The target is an archaeal MPN domain-containing protein.

Target sequence: MSWKIKKNVLDSILAFSKSFYPNEFSALLFCDLDTHVIKDIYFLPGTYSNDHSAYLRLDLAPMSLSLVGSIHSHPTGKGKPSLADLNFFSSKDINIITYFPFCLDCYECYNSKGEKISLEIVD

Starting nanobody, numbered sequentially along the chain: EVQLVESGGGLVQAGDSLRLSCTASGRISGPAQFAWFRQAPGKEREFVSVIIWLIGTSDYADSVRGRFSISADSAKNTVYLQMNSLKPEDTAVYYCAVNTRGRISFEAREELYDHWGQGTQVTVSS

The two are predicted to dock like this:
């Protein structure tokens, strides 16, 4: 099974990564359970000043099976994960690192084992 | 609390253009997305367009793609819907809505939106 992402979602994570530069952008990725297409971005605590319990309370219970991945940006360096990144990836099926200058192909995808995987872009 | 006020509706002829405005009266912080929905008499409310506040990424329903354009002016706390080449089937009450819950989704679902304006009438005569 390969992972798929909506084009406008991928474009948005790259644009958010640019907008947050030089700060790190981080979010969770949710898919449609039937199609396995990544369709939603949920901002992680610390990306914005926000009510953390509201995020968890409102969305986690009904969306826990659809939580498939993560995304964070690298303001410096390329898309190679750090040791901390690899530890975080172990609980997610797909992990995206976007990297400066956040062009259309400035990302890498990793599975839970930290191995590079492909991502199909769909409309 | 965010409150939304639409304006710019009116009566126009087929082929005309019209620009709707949606002004937010509260603070918009963090990841918000704005959408336009419309409801024709006797029909269910339908998605028209969406824009992501911070980054400007947008999308459109197929029935308006190429004719309508959504944009934002963060300095004025305002979202616009430019409607060109209007048709009688565009006749509806147009609603502005915002999703402030930290979830970004391009799905055409009303449930994503937590604040709604009162609506502005657009009538396109043939």

All structures and binding effects described here are computed predictions, not measurements.

## Mutant 1

Let's talk about Phe106 to Met, in the binder's CDR3. It is predicted to hurt binding badly. Both side chains rest against Asn8 on a target helix, but a flexible methionine may cover that surface less well than a flat ring. Binder Arg109 gains a salt bridge to target Asp40, while binder Leu54 leaves target Phe16. The starting design remains the current lead.

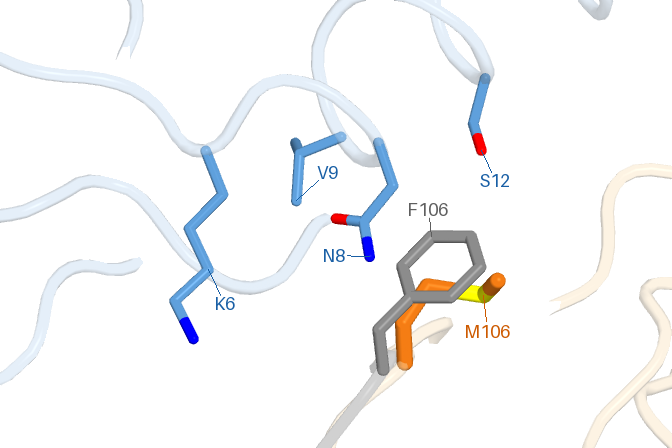
Phe106 to Met beside target Asn8, Val9 and Ser12, with the old side chain gray, the new one orange and target residues blue. Each close-up shows one of several predicted models, with close polar atoms joined by dashes; the description keeps to bonds found in a majority of the models.

## Mutant 2

Predicted affinity following Gly30 to Val in CDR1, with Phe106 to Tyr and Glu107 to Gln in CDR3, turns out lower. Position 30 only grazes target Tyr48 either way. Tyr106 stays on target Asn8 and adds a hydrogen bond to target Ser12, while Gln107 trades a salt bridge with target Lys39 for a hydrogen bond. Losing that charge pair may outweigh the gain, though no substitution is tested alone. None is kept.

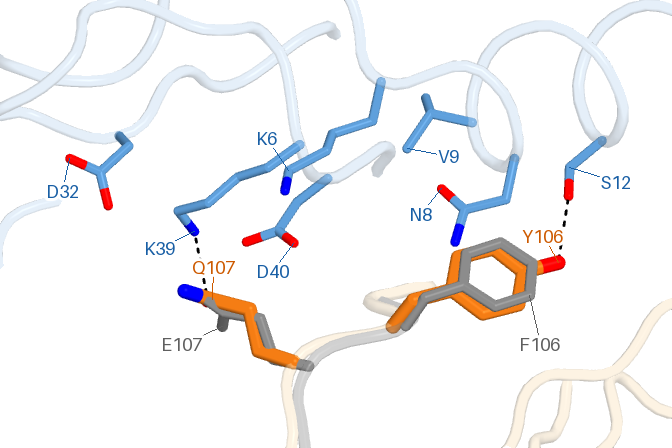
Phe106 to Tyr and Glu107 to Gln near target Asn8, Ser12, Lys39 and Asp40.

## Mutant 3

For Ile52 to Phe and Ile55 to Val, both in CDR2, predicted binding is far weaker. In the current lead both isoleucines touch target Phe16, and Ile55 also meets target Ser12 and Ala15. The mutant cannot be placed reliably on the target. A ring at 52 might crowd this helix, but there are no dependable contacts to confirm that, and the pair is dropped.

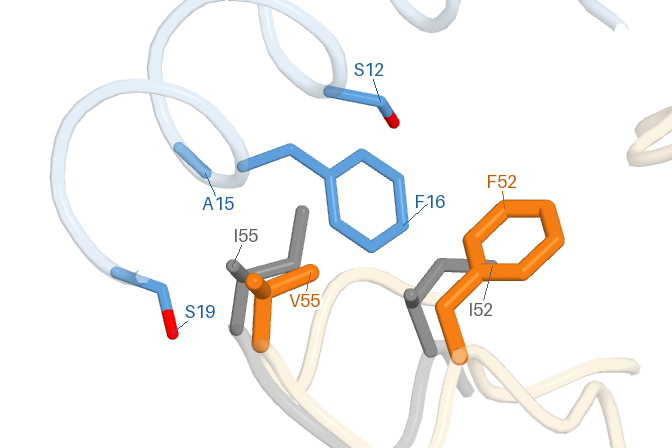
Ile52 to Phe and Ile55 to Val near target Ser12, Ala15 and Phe16.

## Mutant 4

Next comes Ile55 to Tyr, which is predicted to weaken binding greatly. Tyrosine keeps target Phe16 and reaches target Ser19, but gives up Ser12 and Ala15 on the same helix. Binder Leu54 also loses target Phe16, although binder Arg109 pairs with target Asp40. The ring is probably too large to settle where a compact aliphatic group fits. Ile55 stays.

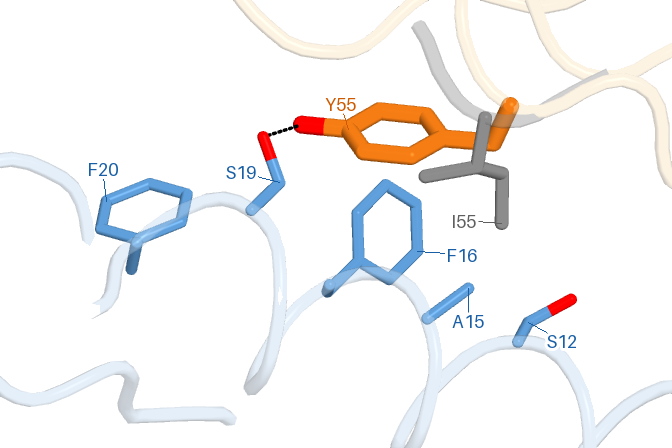
Ile55 to Tyr beside target Ser12, Ala15, Phe16 and Ser19.

## Mutant 5

Computed affinity following Gly30 to Ile turns out about the same. Glycine only brushes Tyr48 in a target loop, and isoleucine finds no lasting partner. This CDR1 position seems to lie at the rim, where extra hydrophobic surface has little to bury itself against. The current lead is unchanged.

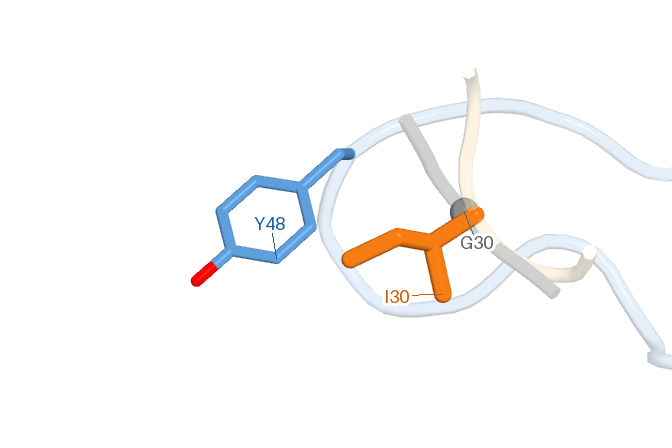
Gly30 to Ile near target Tyr48.

## Mutant 6

For Leu54 to Phe in CDR2 and Ser105 to Arg in CDR3, expected binding is much lower. In the current lead, Leu54 lies against target Phe16 and Ser105 hydrogen-bonds to Asp40 on a target strand. The mutant has no trustworthy bound arrangement. Arginine could in principle pair with aspartate, but either enlarged side chain may lack room. Neither is kept.

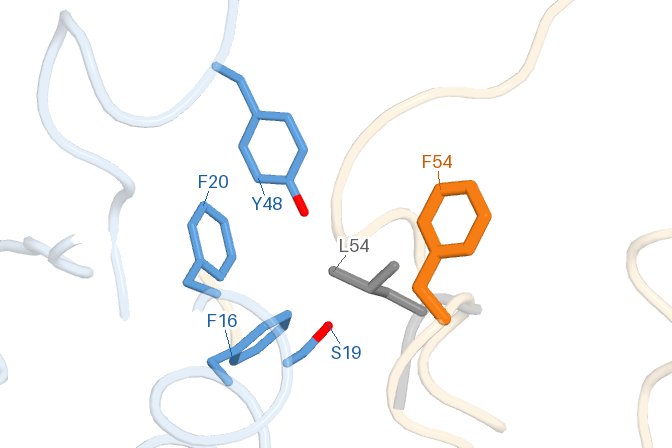
Leu54 to Phe, overlaid on the earlier design's pose, near target Phe16, Ser19, Phe20 and Tyr48.

## Mutant 7

Let's talk about Leu54 to Ser, Ile55 to Pro and Phe106 to Ile. Together they are predicted to hurt binding severely, and no convincing complex emerges. The substitutions replace two hydrophobic contacts with target Phe16 and the ring on target Asn8 all at once, and proline may also distort CDR2. Their shares of the loss cannot be separated, and all are discarded.

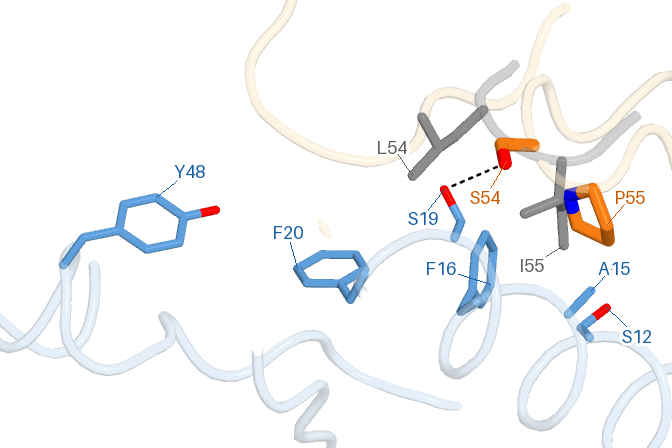
Leu54 to Ser and Ile55 to Pro near target Ser12, Ala15, Phe16 and Ser19.

## Mutant 8

Predicted affinity following Arg103 to Ile, in CDR3, turns out higher. Arginine forms a salt bridge with target Asp40 and both hydrogen-bonds to and leans on target Tyr42, but it also sits near the positive target Lys39. Isoleucine retains just the nonpolar contact with Tyr42. Binder Arg109 is no longer close to Lys39 either, while binder Leu54 gains target Phe20 and binder Arg101 gains target Leu60.

Less repulsion and a β-branched side chain suited to an extended backbone plausibly repay the lost polar bonds. This mutant becomes the current lead.

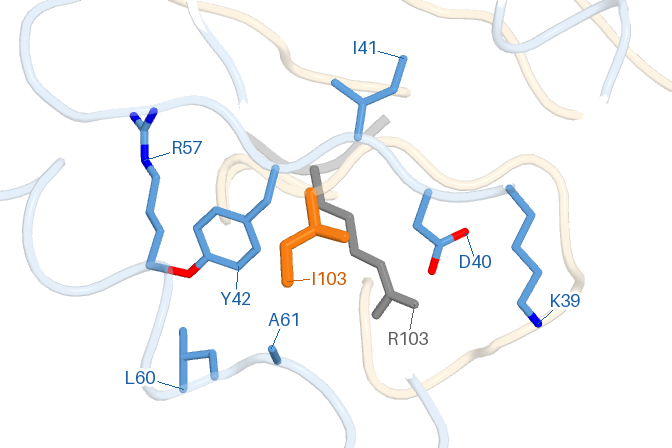
Arg103 to Ile beside target Lys39, Asp40, Tyr42 and Leu60.

## Mutant 9

For Ile55 to Lys, Ile103 to Met and Ile104 to Val, modelled binding is far lower. Lys55 touches only target Ser19, abandoning Ser12, Ala15 and Phe16. Met103 spreads from target Tyr42 to Phe30 and Asp40. Val104 keeps its backbone hydrogen bond with target Ile41 and its packing on Ile41 and Phe43, but loses target Phe16.

The new Phe20 and Leu60 contacts from mutant 8 also vanish. Putting a charge on the hydrophobic helix patch is a likely cost, though it is not isolated. The current lead stands.

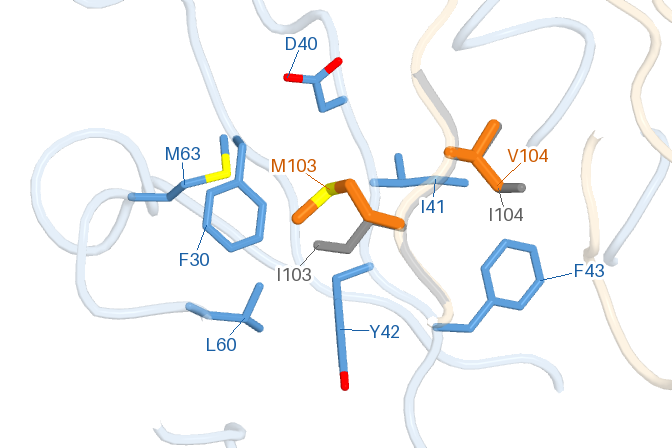
Ile103 to Met and Ile104 to Val near target Phe30, Asp40, Ile41, Tyr42 and Phe43.

## Mutant 10

Consider Arg101 to Trp and Phe106 to His, both in CDR3. They are predicted to hurt binding greatly. Trp101 touches target Leu60, as arginine does. His106 stays against target Asn8 and adds hydrogen bonds to that residue's backbone and to target Ser12. Binder Arg109 moves back near target Lys39, but the contacts do not readily explain so large a loss. Both substitutions are dropped.

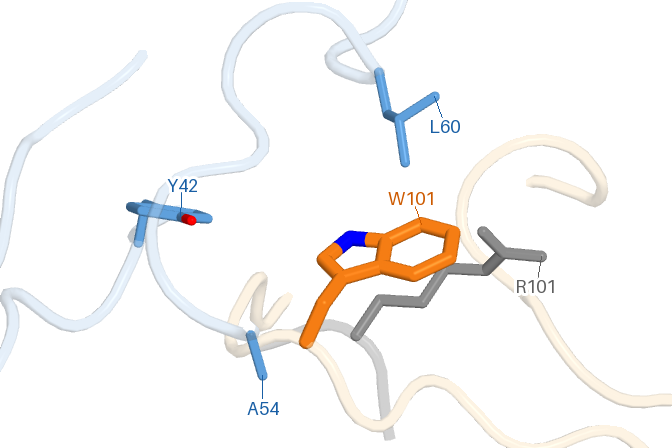
Arg101 to Trp near target Tyr42, Ala54 and Leu60.

## Mutant 11

Computed affinity following Pro31 to Gly in CDR1 and Ile55 to Val in CDR2 turns out higher. Proline rests on target Phe43 and Tyr48, whereas glycine only skims them and Phe16. Val55 holds target Ala15 and Phe16 but releases Ser12. Binder Arg109 gains a hydrogen bond to the backbone of target Leu60, while binder Leu54 loses target Phe20 and binder Glu107 packs less against target Lys39.

Smaller residues may let the loops seat more comfortably, though neither can be credited alone. Val55 is tolerated here, which casts suspicion on Phe52 in mutant 3. Both substitutions enter the current lead.

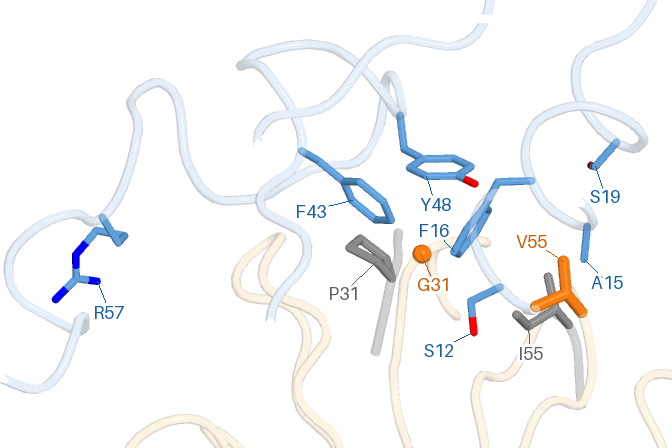
Pro31 to Gly and Ile55 to Val near target Ala15, Phe16, Phe43 and Tyr48.

## Mutant 12

For Gly31 to Thr and, in CDR3, Glu111 to Asp, predicted binding is lower. Thr31 restores packing with target Phe43 and Tyr48, and the shorter Asp111 loses glutamate's faint contact with target Leu60. Binder Glu107 again lies against target Lys39. The added contact brings no net gain, perhaps because CDR1 benefits from glycine's flexibility, although Asp111 could be responsible. Neither is carried forward.

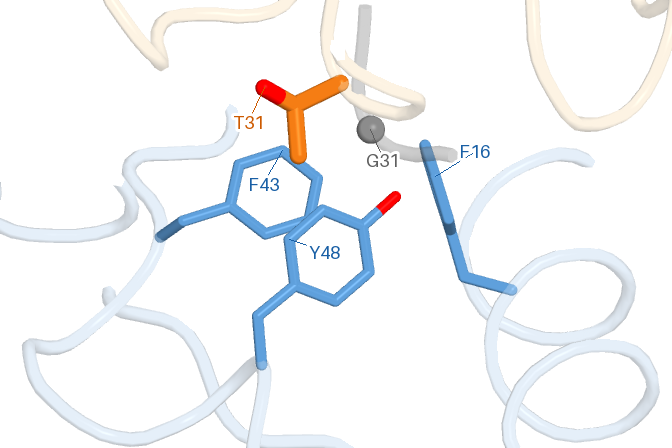
Gly31 to Thr beside target Phe16, Phe43 and Tyr48.

## Mutant 13

Let's talk about Ile52 to Val and Thr57 to Val in CDR2, with Ile104 to Val in CDR3. They are predicted to help binding. Val52 still meets target Phe16. Val57, which swaps threonine's hydroxyl for a methyl, keeps target Asn8 and adds Asp11. Val104 preserves contact with target Phe16, Ile41 and Phe43, including the backbone hydrogen bond to Ile41.

Compact side chains may fit the helix and strand more snugly, but the gain belongs to the set. Valine at 104 is therefore unlikely to explain mutant 9 by itself. All three join the current lead.

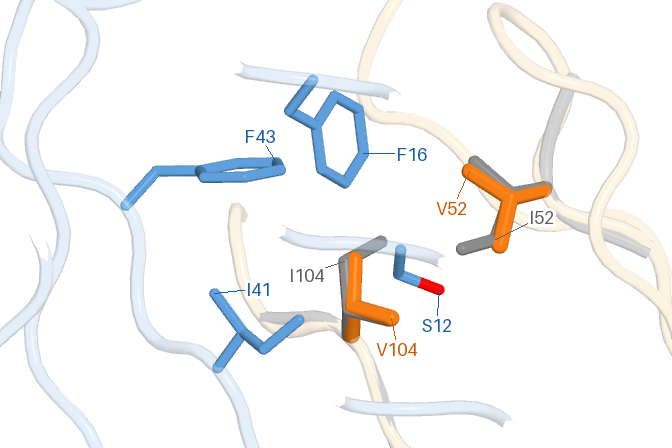
Ile52 to Val and Ile104 to Val near target Phe16, Ile41 and Phe43.

## Mutant 14

Expected affinity following Asp59 to Ser in CDR2, with Gly102 to His and Val104 to Ser in CDR3, turns out far lower, and the binder's placement becomes uncertain. In the current lead, Asp59 hydrogen-bonds to target Asn8, while Gly102 and Val104 pair backbone to backbone with target Phe43 and Ile41. Histidine might crowd that pairing, and serine at 104 removes hydrophobic surface. None is retained.

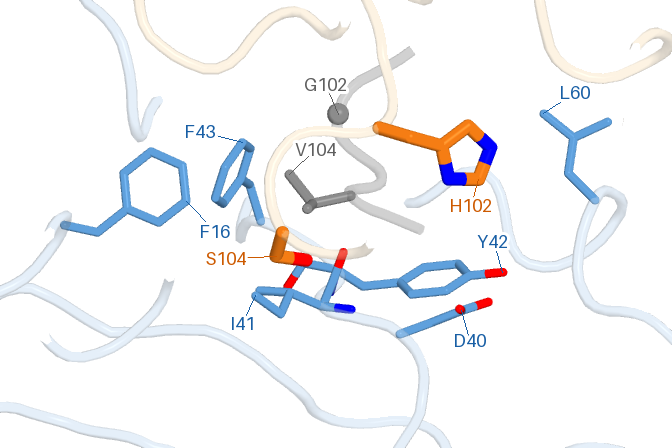
Gly102 to His and Val104 to Ser, overlaid on the earlier design's pose, near target Phe16, Ile41, Tyr42 and Phe43.

## Mutant 15

For Asp59 to Ser alone, predicted binding is much weaker. The shorter serine scarcely reaches target Asn8, and the hydrogen bond is gone. Binder Ile103, Arg109 and Leu112 all lose target Leu60, while binder Leu54 and Glu107 gain packing on target Ser19 and Lys39, respectively. Asp59 thus seems to steady the orientation of the whole binder, and its loss could account for much of the decline in mutant 14. Aspartate stays.

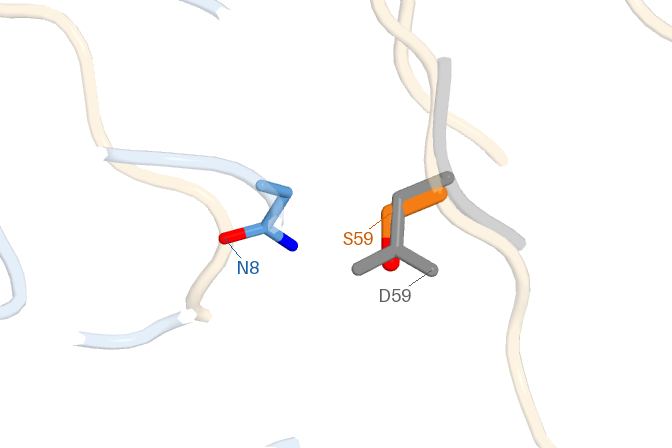
Asp59 to Ser beside target Asn8.

## What the predictions favor

The best design is mutant 13, which carries Pro31 to Gly, Ile52 to Val, Ile55 to Val, Thr57 to Val, Arg103 to Ile and Ile104 to Val. It has a confidently modelled interface and is predicted to bind far better than the starting nanobody.

Its sequence: EVQLVESGGGLVQAGDSLRLSCTASGRISGGAQFAWFRQAPGKEREFVSVIVWLVGVSDYADSVRGRFSISADSAKNTVYLQMNSLKPEDTAVYYCAVNTRGIVSFEAREELYDHWGQGTQVTVSS

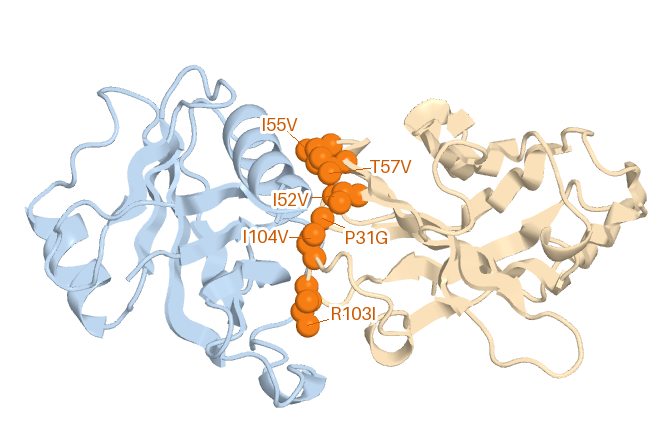
The final complex, with the target pale blue, the binder pale orange and side chains that differ from the start as orange spheres.

The predictions favor a CDR3 that runs along target residues 41 to 43, with backbone hydrogen bonds from Gly102 and Val104. Branched hydrophobic residues suit this stretch: Ile103 on target Tyr42 and Leu60, and Val104 against target Phe16, Ile41 and Phe43. Around it, binder Ser105 and Arg109 engage target Asp40, binder Glu107 pairs with target Lys39, and binder Arg101, Arg109 and Leu112 meet target Leu60.

On the target helix, the favored partners are small aliphatic side chains at binder positions 52, 55 and 57, with Asp59 hydrogen-bonding to target Asn8 and Phe106 covering target Asn8 and Val9. Binder position 30 appears to matter little, and glycine serves well at 31.

The clearest things to avoid, each tested singly, are Arg at 103, Tyr at 55, Ser at 59 and Met at 106. Combined substitutions also caution against rings at 52 and 54, a charge at 55, and any other replacement of Phe106, even one that adds hydrogen bonds.